Client: Which surface does this minibinder cover? The target is a putative acetyltransferase from unclassified Methanomassiliicoccales.

Target sequence: MGGNGDDAVDRLVIRAVEPGCQESIDLQWEMRRELDAMYDETTIDPPPLEQFRLPRAAFLVAWLDGIPIGCGAITTLDESTAHFKRVFVRPGFRGHGFGRQVMKALEEKAAELGYTVLFLETADKQQEAISMYTSLGYQRVPCAGRVPCAEQSICFEKKI

Starting binder: MRRSERARRFDRLLRVFDYRDFRKMIESIRRGDWSFDQVVEWIMQHVPGLTEEEAEEYLEYLIERMEQ

Here is the predicted structure of the unmutated complex.
């Protein structure tokens, strides 16, 4: 058995799920609560799910030893471009490379679905996510003209 | 259009978009990054079967409500 953090990535199981399953719903609410706290907002509507049920969409959950610890989703931005959404790792599981593994699974799934460009949006207060995307080879790109965005939005793109 | 039919239409959008999504749409129009018609097209791309008229009506409503 490996060490505490880095070796745990070998025990991670990541696979597509129905977006309304309990693990998915719980993770999406956890992400929403964190974002609400970070941006001083309150959201009462349930997480919308239908975009993840469309053709060429997917919702992935990551389990560590049977415990759901993170997620990420794929929707379509355009014919060649996947739009990653809901990229989240539960706070207690951060700092172990799990976010990178979720991103690698999303990239592989997007390629399987026929996309050649990967796109995502994050925000200025999410510095750990920004560092991770940069280290994975994503380039910052303007959000304007690609997606409706907020002033604090930061967008990334990677060609595959 | 009857009230119950309008409510069902908005429910379809809420199954796809949350409040942050709608806020981004409105802010993008206000900044001049996206036109009204571009956002209508965006909504239609994400909500299968939604007509242009339905998307326009919803977007007009959102703009009015979030103008304040």
């Amino acid at each position: 058995m490996g060490g505490n953090g880095d070796d745990a990535v070998d025990r991670l199981v990541i696979r597509a799920v129905e977006p309304g399953c309990q693990e998915s719903i719980d993770l999406q609410w956890e992400m929403r609560r964190e974002l609400d706290a970070m941006y001083d907002e309150t959201t009462i509507d349930p997480p919308p799910l239908e975009q993840f049920r469309l053709p060429r969409a997917a919702f992935l959950v990551a389990w560590l030893d049977g415990i759901p610890i993170g997620c990420g989703a794929i929707t379509t931005l355009d014919e060649s471009t996947a739009h990653f959404k809901r990229v989240f790792v539960r706070p207690g599981f951060r700092g172990h490379g799990f976010g990178r593994q979720v991103m690698k699974a999303l990239e592989e799934k997007a390629a399987e679905l026929g996309y050649t460009v990967l796109f995502l949006e994050t925000a200025d207060k999410q510095q750990e996510a920004i560092s991770m995307y940069t280290s994975l080879g994503y380039q910052r790109v303007p959000c304007a003209g690609r997606v409706p965005c907020a002033e604090q939005s930061i967008c990334f793109e990677k060609k595959i | 259009m009857r009230r119950s039919e309008r409510a069902r239409r908005f429910d379809r959008l809420l199954r796809v978009f949350d409040y942050r999504d709608f806020r981004k749409m409105i802010e993008s129009i206000r900044r001049g990054d996206w036109s009204f018609d571009q956002v209508v097209e965006w909504i239609m791309q994400h909500v299968p079967g939604l007509t242009e008229e339905e998307a326009e009506e919803y977007l007009e409503y959102l703009i009015e409500r979030m103008e304040q």

Consultant: It covers mostly loops, along with nearby charged residues. The binder's first helix meets the target at L49 to Q51, while its second helix, W34 and W42 gather around the target loop containing V147, P148 and C149. All structures and mutation effects here are computed rather than measured.

Client: What does D18L do, in the loop after the first helix?

Consultant: Predicted affinity decreases. Binder D18 forms a salt bridge with target R32 and rests against target P48. Leucine touches both but cannot pair with the arginine's charge, which probably accounts for the loss. The starting sequence remains the working design, our best so far and the base for each new mutant.

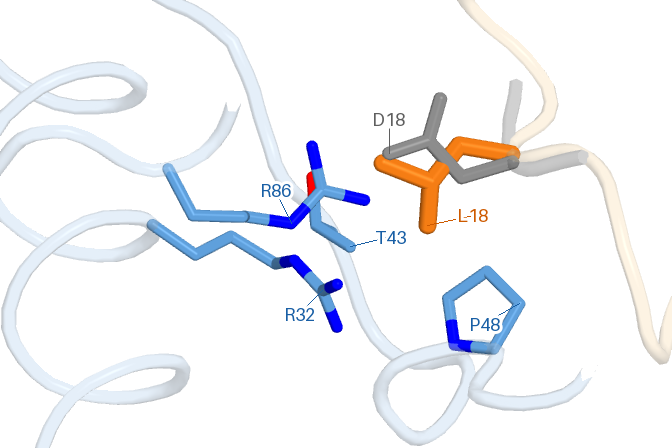
D18L beside target R32, P48 and R86, with the old side chain gray, the new one orange and target residues blue. These views use one predicted model apiece and draw its polar contacts as dashes; only those that persist from model to model count as bonds in the text.

Client: How about R20K and K24A in the second helix, with Q38E in the third?

Consultant: Together they are predicted to destabilize the complex, so they are dropped. Lysine at 20 keeps the salt bridge to target D36 but loses the one to E41. Alanine at 24 gives up the pairing with target E121 and the packing against P148 and A150, retaining C149. Position 38 has no lasting contact either way. The lost charge pairs may outweigh a new hydrogen bond from binder E27 to the target's E151 backbone.

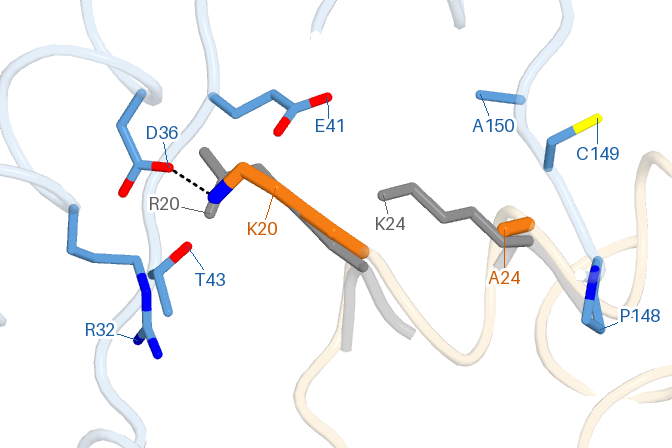
R20K and K24A with target D36, E41 and P148 to A150.

Client: And W42Y, in the third helix?

Consultant: It lowers predicted affinity. Binder W42 lies against target L77, V147 and P148, whereas tyrosine reaches only P148. The larger indole appears to span a hydrophobic patch that a single ring cannot, and tryptophan stays.

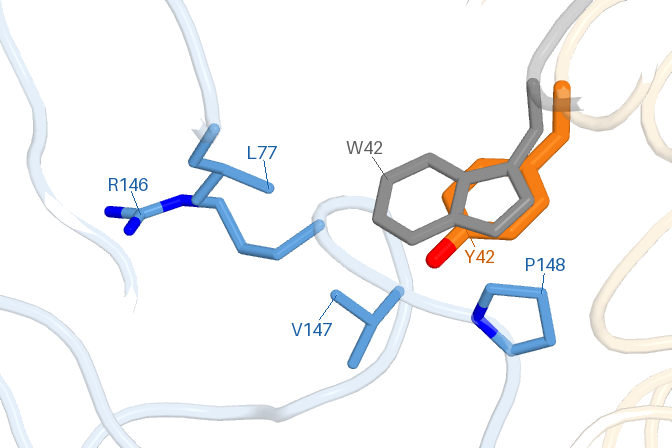
W42Y with target L77, V147 and P148.

Client: What happens with R15N, V16I and D18Q, around the end of the first helix?

Consultant: Predicted affinity falls, and none is kept. Asparagine at 15 preserves the backbone hydrogen bond with target E50 but not with L49. Isoleucine at 16 leans on target E50 and Q51, without the earlier hydrogen bond to Q51. Glutamine at 18 loses the salt bridge to target R32. Each gives up a polar contact, so any could contribute.

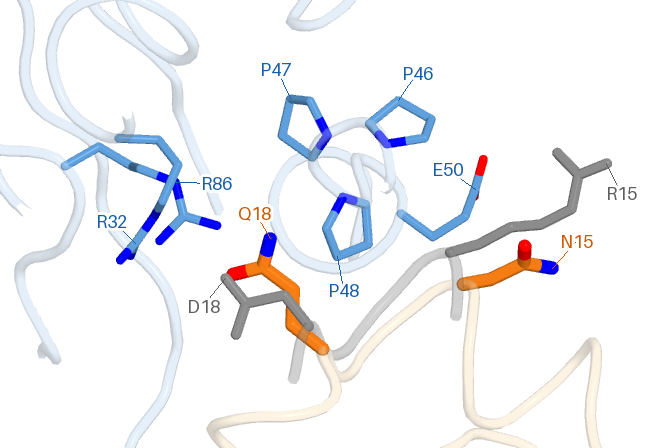
R15N and D18Q with target R32, P48, E50 and R86.

Client: What about W42V?

Consultant: This is predicted to destabilize the complex severely. The mutant has no reliably placed binding mode, so its contacts cannot be described. Valine is presumably too short to replace tryptophan across target L77, V147 and P148. The working design is unchanged.

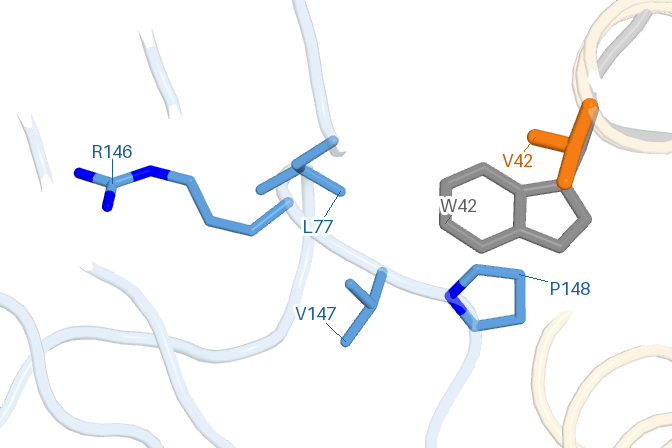
W42V with target L77, V147 and P148.

Client: How do L14K, D21E and H46R fare, one in each helix?

Consultant: Predicted affinity increases. The original residues only graze the target. Now binder K14 forms a salt bridge with target D45, binder E21 pairs with target K85 and hydrogen bonds to Q51, and binder R46 hydrogen bonds to the target's L77 backbone. Binder D18 also gains a salt bridge to target R86, while binder R15 loses its packing against target E50. Long polar side chains seem to reach partners the originals miss, though no single mutation can take the credit. This becomes the working design.

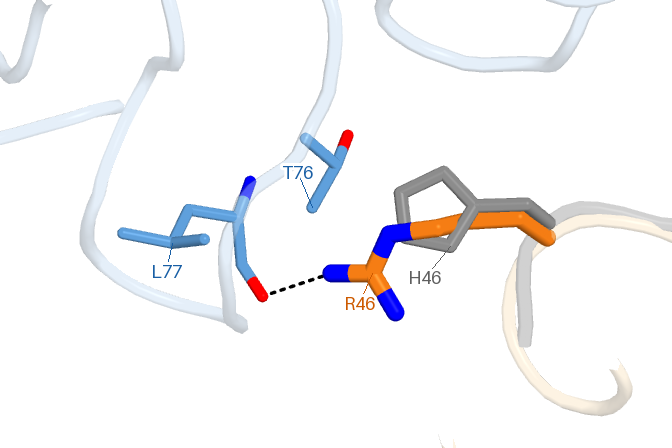
H46R with target T76 and L77.

Client: From there, what do K14E, R31K and P48M do?

Consultant: They decrease predicted affinity and are set aside. Glutamate at 14 removes the salt bridge to target D45, itself an acid. Lysine at 31, in the second helix, loses arginine's packing and backbone hydrogen bond at target C149. The binder's own P48, a loop residue, rests on target L54, where methionine finds no stable contact. A new hydrogen bond from binder E27 to the target's E151 backbone apparently does not compensate.

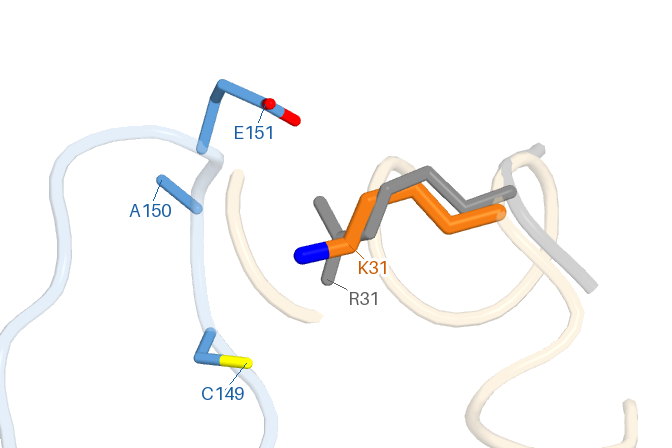
R31K with target C149, A150 and E151.

Client: And R23K, in the second helix?

Consultant: Predicted affinity is essentially unchanged. Both side chains form a salt bridge with target E41, suggesting that either positive group serves. The working design keeps R23.

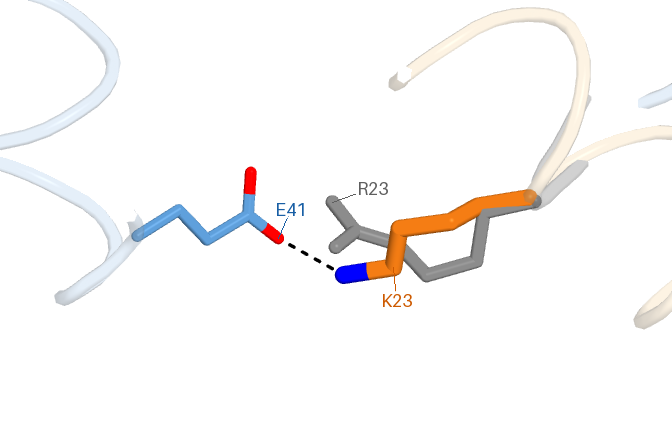
R23K with target E41.

Client: What about R15S, F17E and Y19W, where the first two helices join?

Consultant: Predicted affinity drops sharply, so they are discarded. Serine at 15 keeps the backbone bonds to target L49 and E50, and position 19 makes no persistent contact before or after. Binder F17 only brushes target P48, but glutamate there engages target Q51 and K85. Meanwhile binder E21 loses K85 and sits near the like charge of target E121. Binder D18 also loses target R86, and binder R20 loses its packing against target L35. The binder's glutamates may compete for one lysine, though the mutations are not separated.

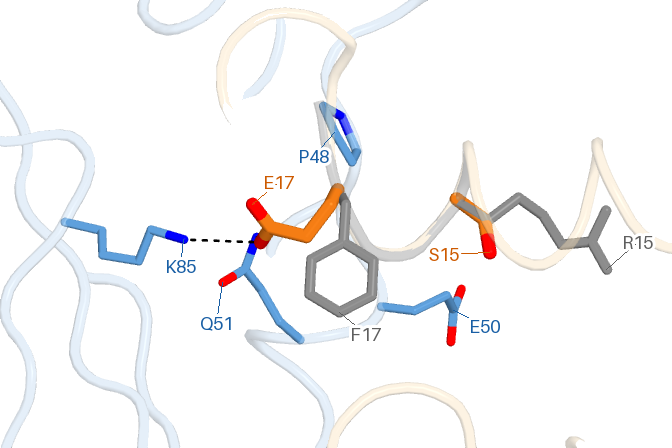
R15S and F17E with target P48, E50, Q51 and K85.

Client: What comes of R23H, S28W and R31Y, all in the second helix?

Consultant: The predicted complex is greatly destabilized, with no dependable arrangement from which to read new contacts. In the working design, which stands, R23 pairs with target E41, while binder S28 and R31 hydrogen bond to the target's C149 backbone. The serine also sits against target P148, so tryptophan may be too bulky, but the other mutations could matter as much.

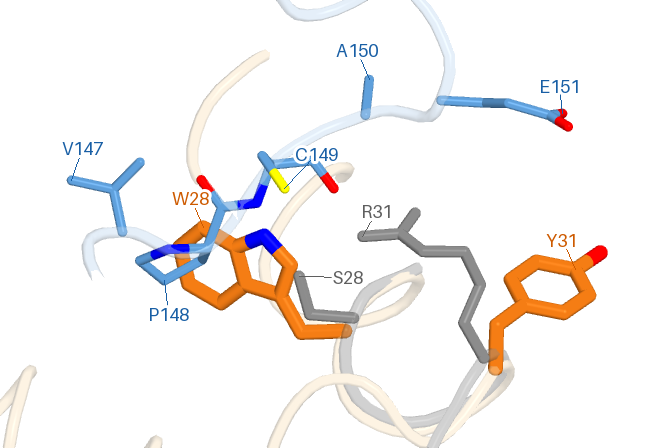
S28W and R31Y, laid onto the working design's pose, with target V147 to E151.

Client: How does W42M compare?

Consultant: It brings a large decrease in predicted affinity. Methionine keeps target P148 but loses L77 and V147, and binder R46 ends up near the like charge of target K85. Hydrophobicity alone seems insufficient. Tyrosine retains the same contact at a smaller cost, hinting that a flat aromatic surface helps. W42 stays.

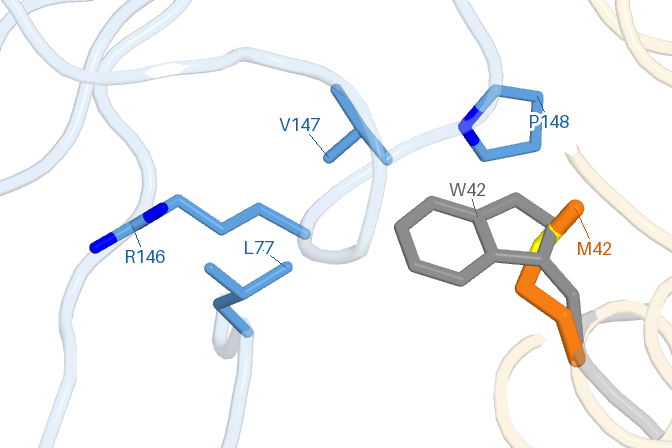
W42M with target L77, V147 and P148.

Client: And E21M and E27M, with W34Y in the loop after the second helix?

Consultant: These are predicted to destabilize the complex strongly and are not carried forward. Methionine at 21 loses the polar bonds to target Q51 and K85. Position 27 loses only a glancing contact, and binder R20 comes away from target L35. Tyrosine at 34 still lies against target V147 and P148 and adds hydrogen bonds to the backbone of R146 and V147. That makes losing E21 a plausible cause, though not an isolated one.

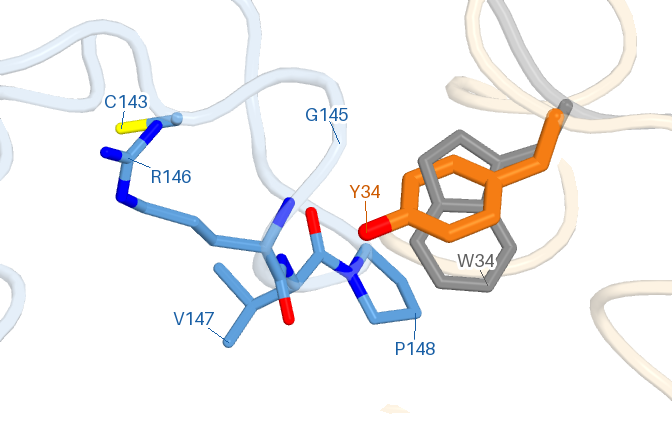
W34Y with target R146, V147 and P148.

Client: What about R15F, E21Y and W34F?

Consultant: Predicted affinity falls steeply, leaving the working design as it is. The mutant's placement is too uncertain for contacts to explain the result. Chemically, tyrosine lacks the charge that pairs binder E21 with target K85, and phenylalanine offers target V147 and P148 less surface than binder W34.

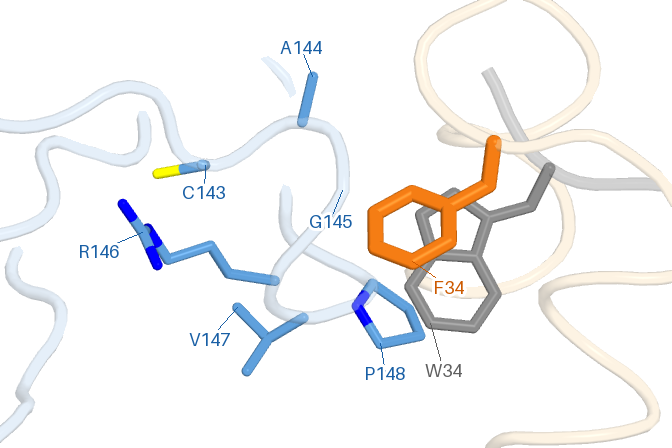
W34F with target A144, R146, V147 and P148.

Client: And R15F with E21Q and S28V?

Consultant: A large destabilization is predicted, so this mutant is dropped too. Phenylalanine at 15 keeps the backbone bonds and adds packing against target E50. Glutamine at 21 only skims target Q51 and K85. Valine at 28 touches target P148 and C149 but lacks serine's hydroxyl, and the hydrogen bond to C149 disappears. Binder R20 also loses target L35. The missing polar bonds at 21 and 28 are the likelier causes.

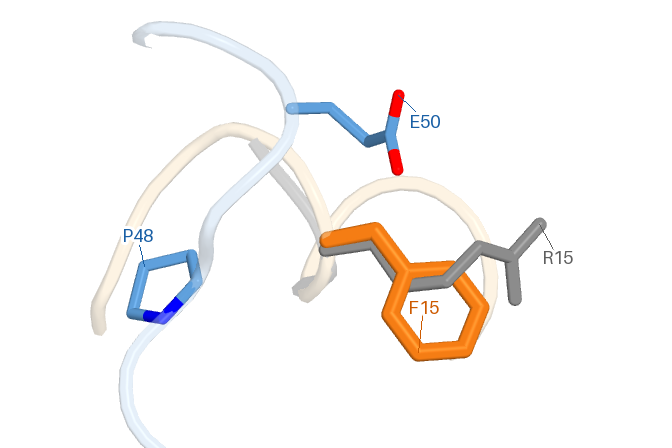
R15F with target P48 and E50.

Client: What does V16Y do, in the first helix?

Consultant: It is predicted to stabilize the complex. Tyrosine keeps valine's contact with target E50 and its backbone hydrogen bond to Q51, and extends to target L54. Binder R15 also regains its packing against target E50. The ring probably helps by covering a leucine beyond valine's reach. V16Y joins the working design.

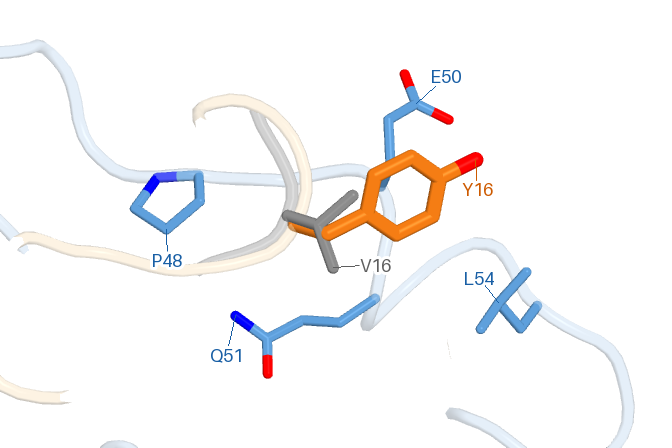
V16Y with target E50, Q51 and L54.

Client: On that background, how about R15V, D18S and E21K?

Consultant: Predicted affinity decreases. Valine preserves the contacts at 15, but serine at 18 loses the salt bridge to target R86. Lysine at 21 trades target K85 for a salt bridge with E121 and a hydrogen bond to the P148 backbone. Binder R20 gains packing against target R32, while binder W42 slips off target L77 and V147. The new contacts seem not to repay those losses, and the mutations are left out.

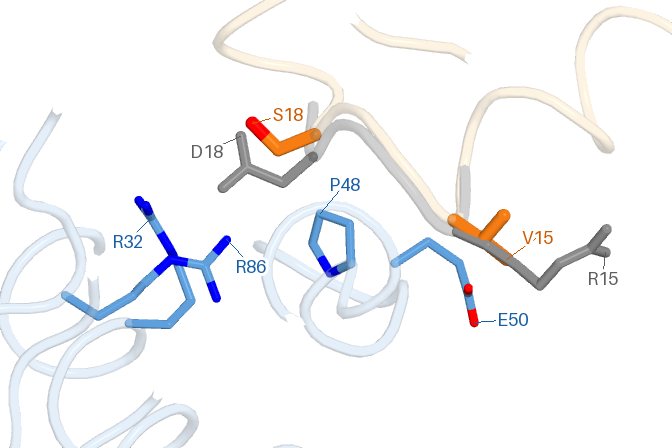
R15V and D18S with target R32, P48, E50 and R86.

Client: Which design is best overall?

Consultant: The one carrying L14K, V16Y, D21E and H46R. Its predicted affinity is far above the start's, and its interface is modelled with confidence.

Final sequence: MRRSERARRFDRLKRYFDYREFRKMIESIRRGDWSFDQVVEWIMQRVPGLTEEEAEEYLEYLIERMEQ

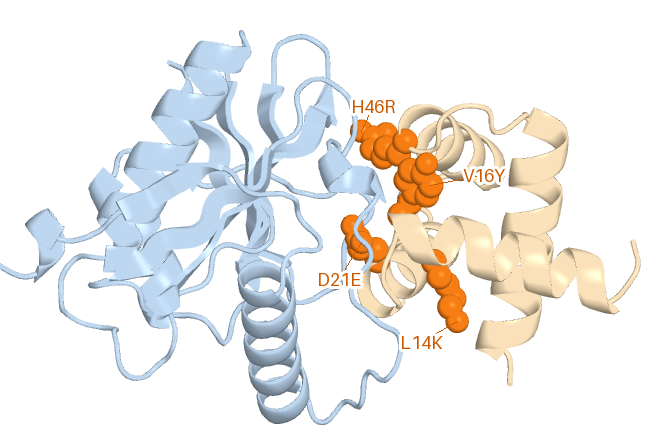
The whole final complex, with the target pale blue, the binder pale orange and side chains that differ from the start as orange spheres.

Client: So what does this target want from a binder?

Consultant: The predictions favor a broad aromatic contact surrounded by matched charges. The clearest evidence, from single mutations, supports tryptophan at binder position 42 across target L77, V147 and P148, tyrosine at 16 reaching target L54, and aspartate over leucine at 18, near target R32 and R86. Either arginine or lysine at 23 suits target E41.

Combined mutations suggest, less directly, glutamate at 21 for target K85, lysines at 14 and 24 for target D45 and E121, and arginine at 20 for target E41. They also favor hydrogen bond donors for the target's backbone: binder S28 and R31 for C149, and binder R46 for L77. Binder W34 covers target V147 and P148, though its replacements are never isolated, and position 15 makes contact mainly through its backbone.

The predictions argue against shrinking W42 or trading salt bridges for hydrophobic contact. More tentatively, they disfavor neutralizing or reversing the charge at 21, placing a rival acid at 17, and adding bulk at 28.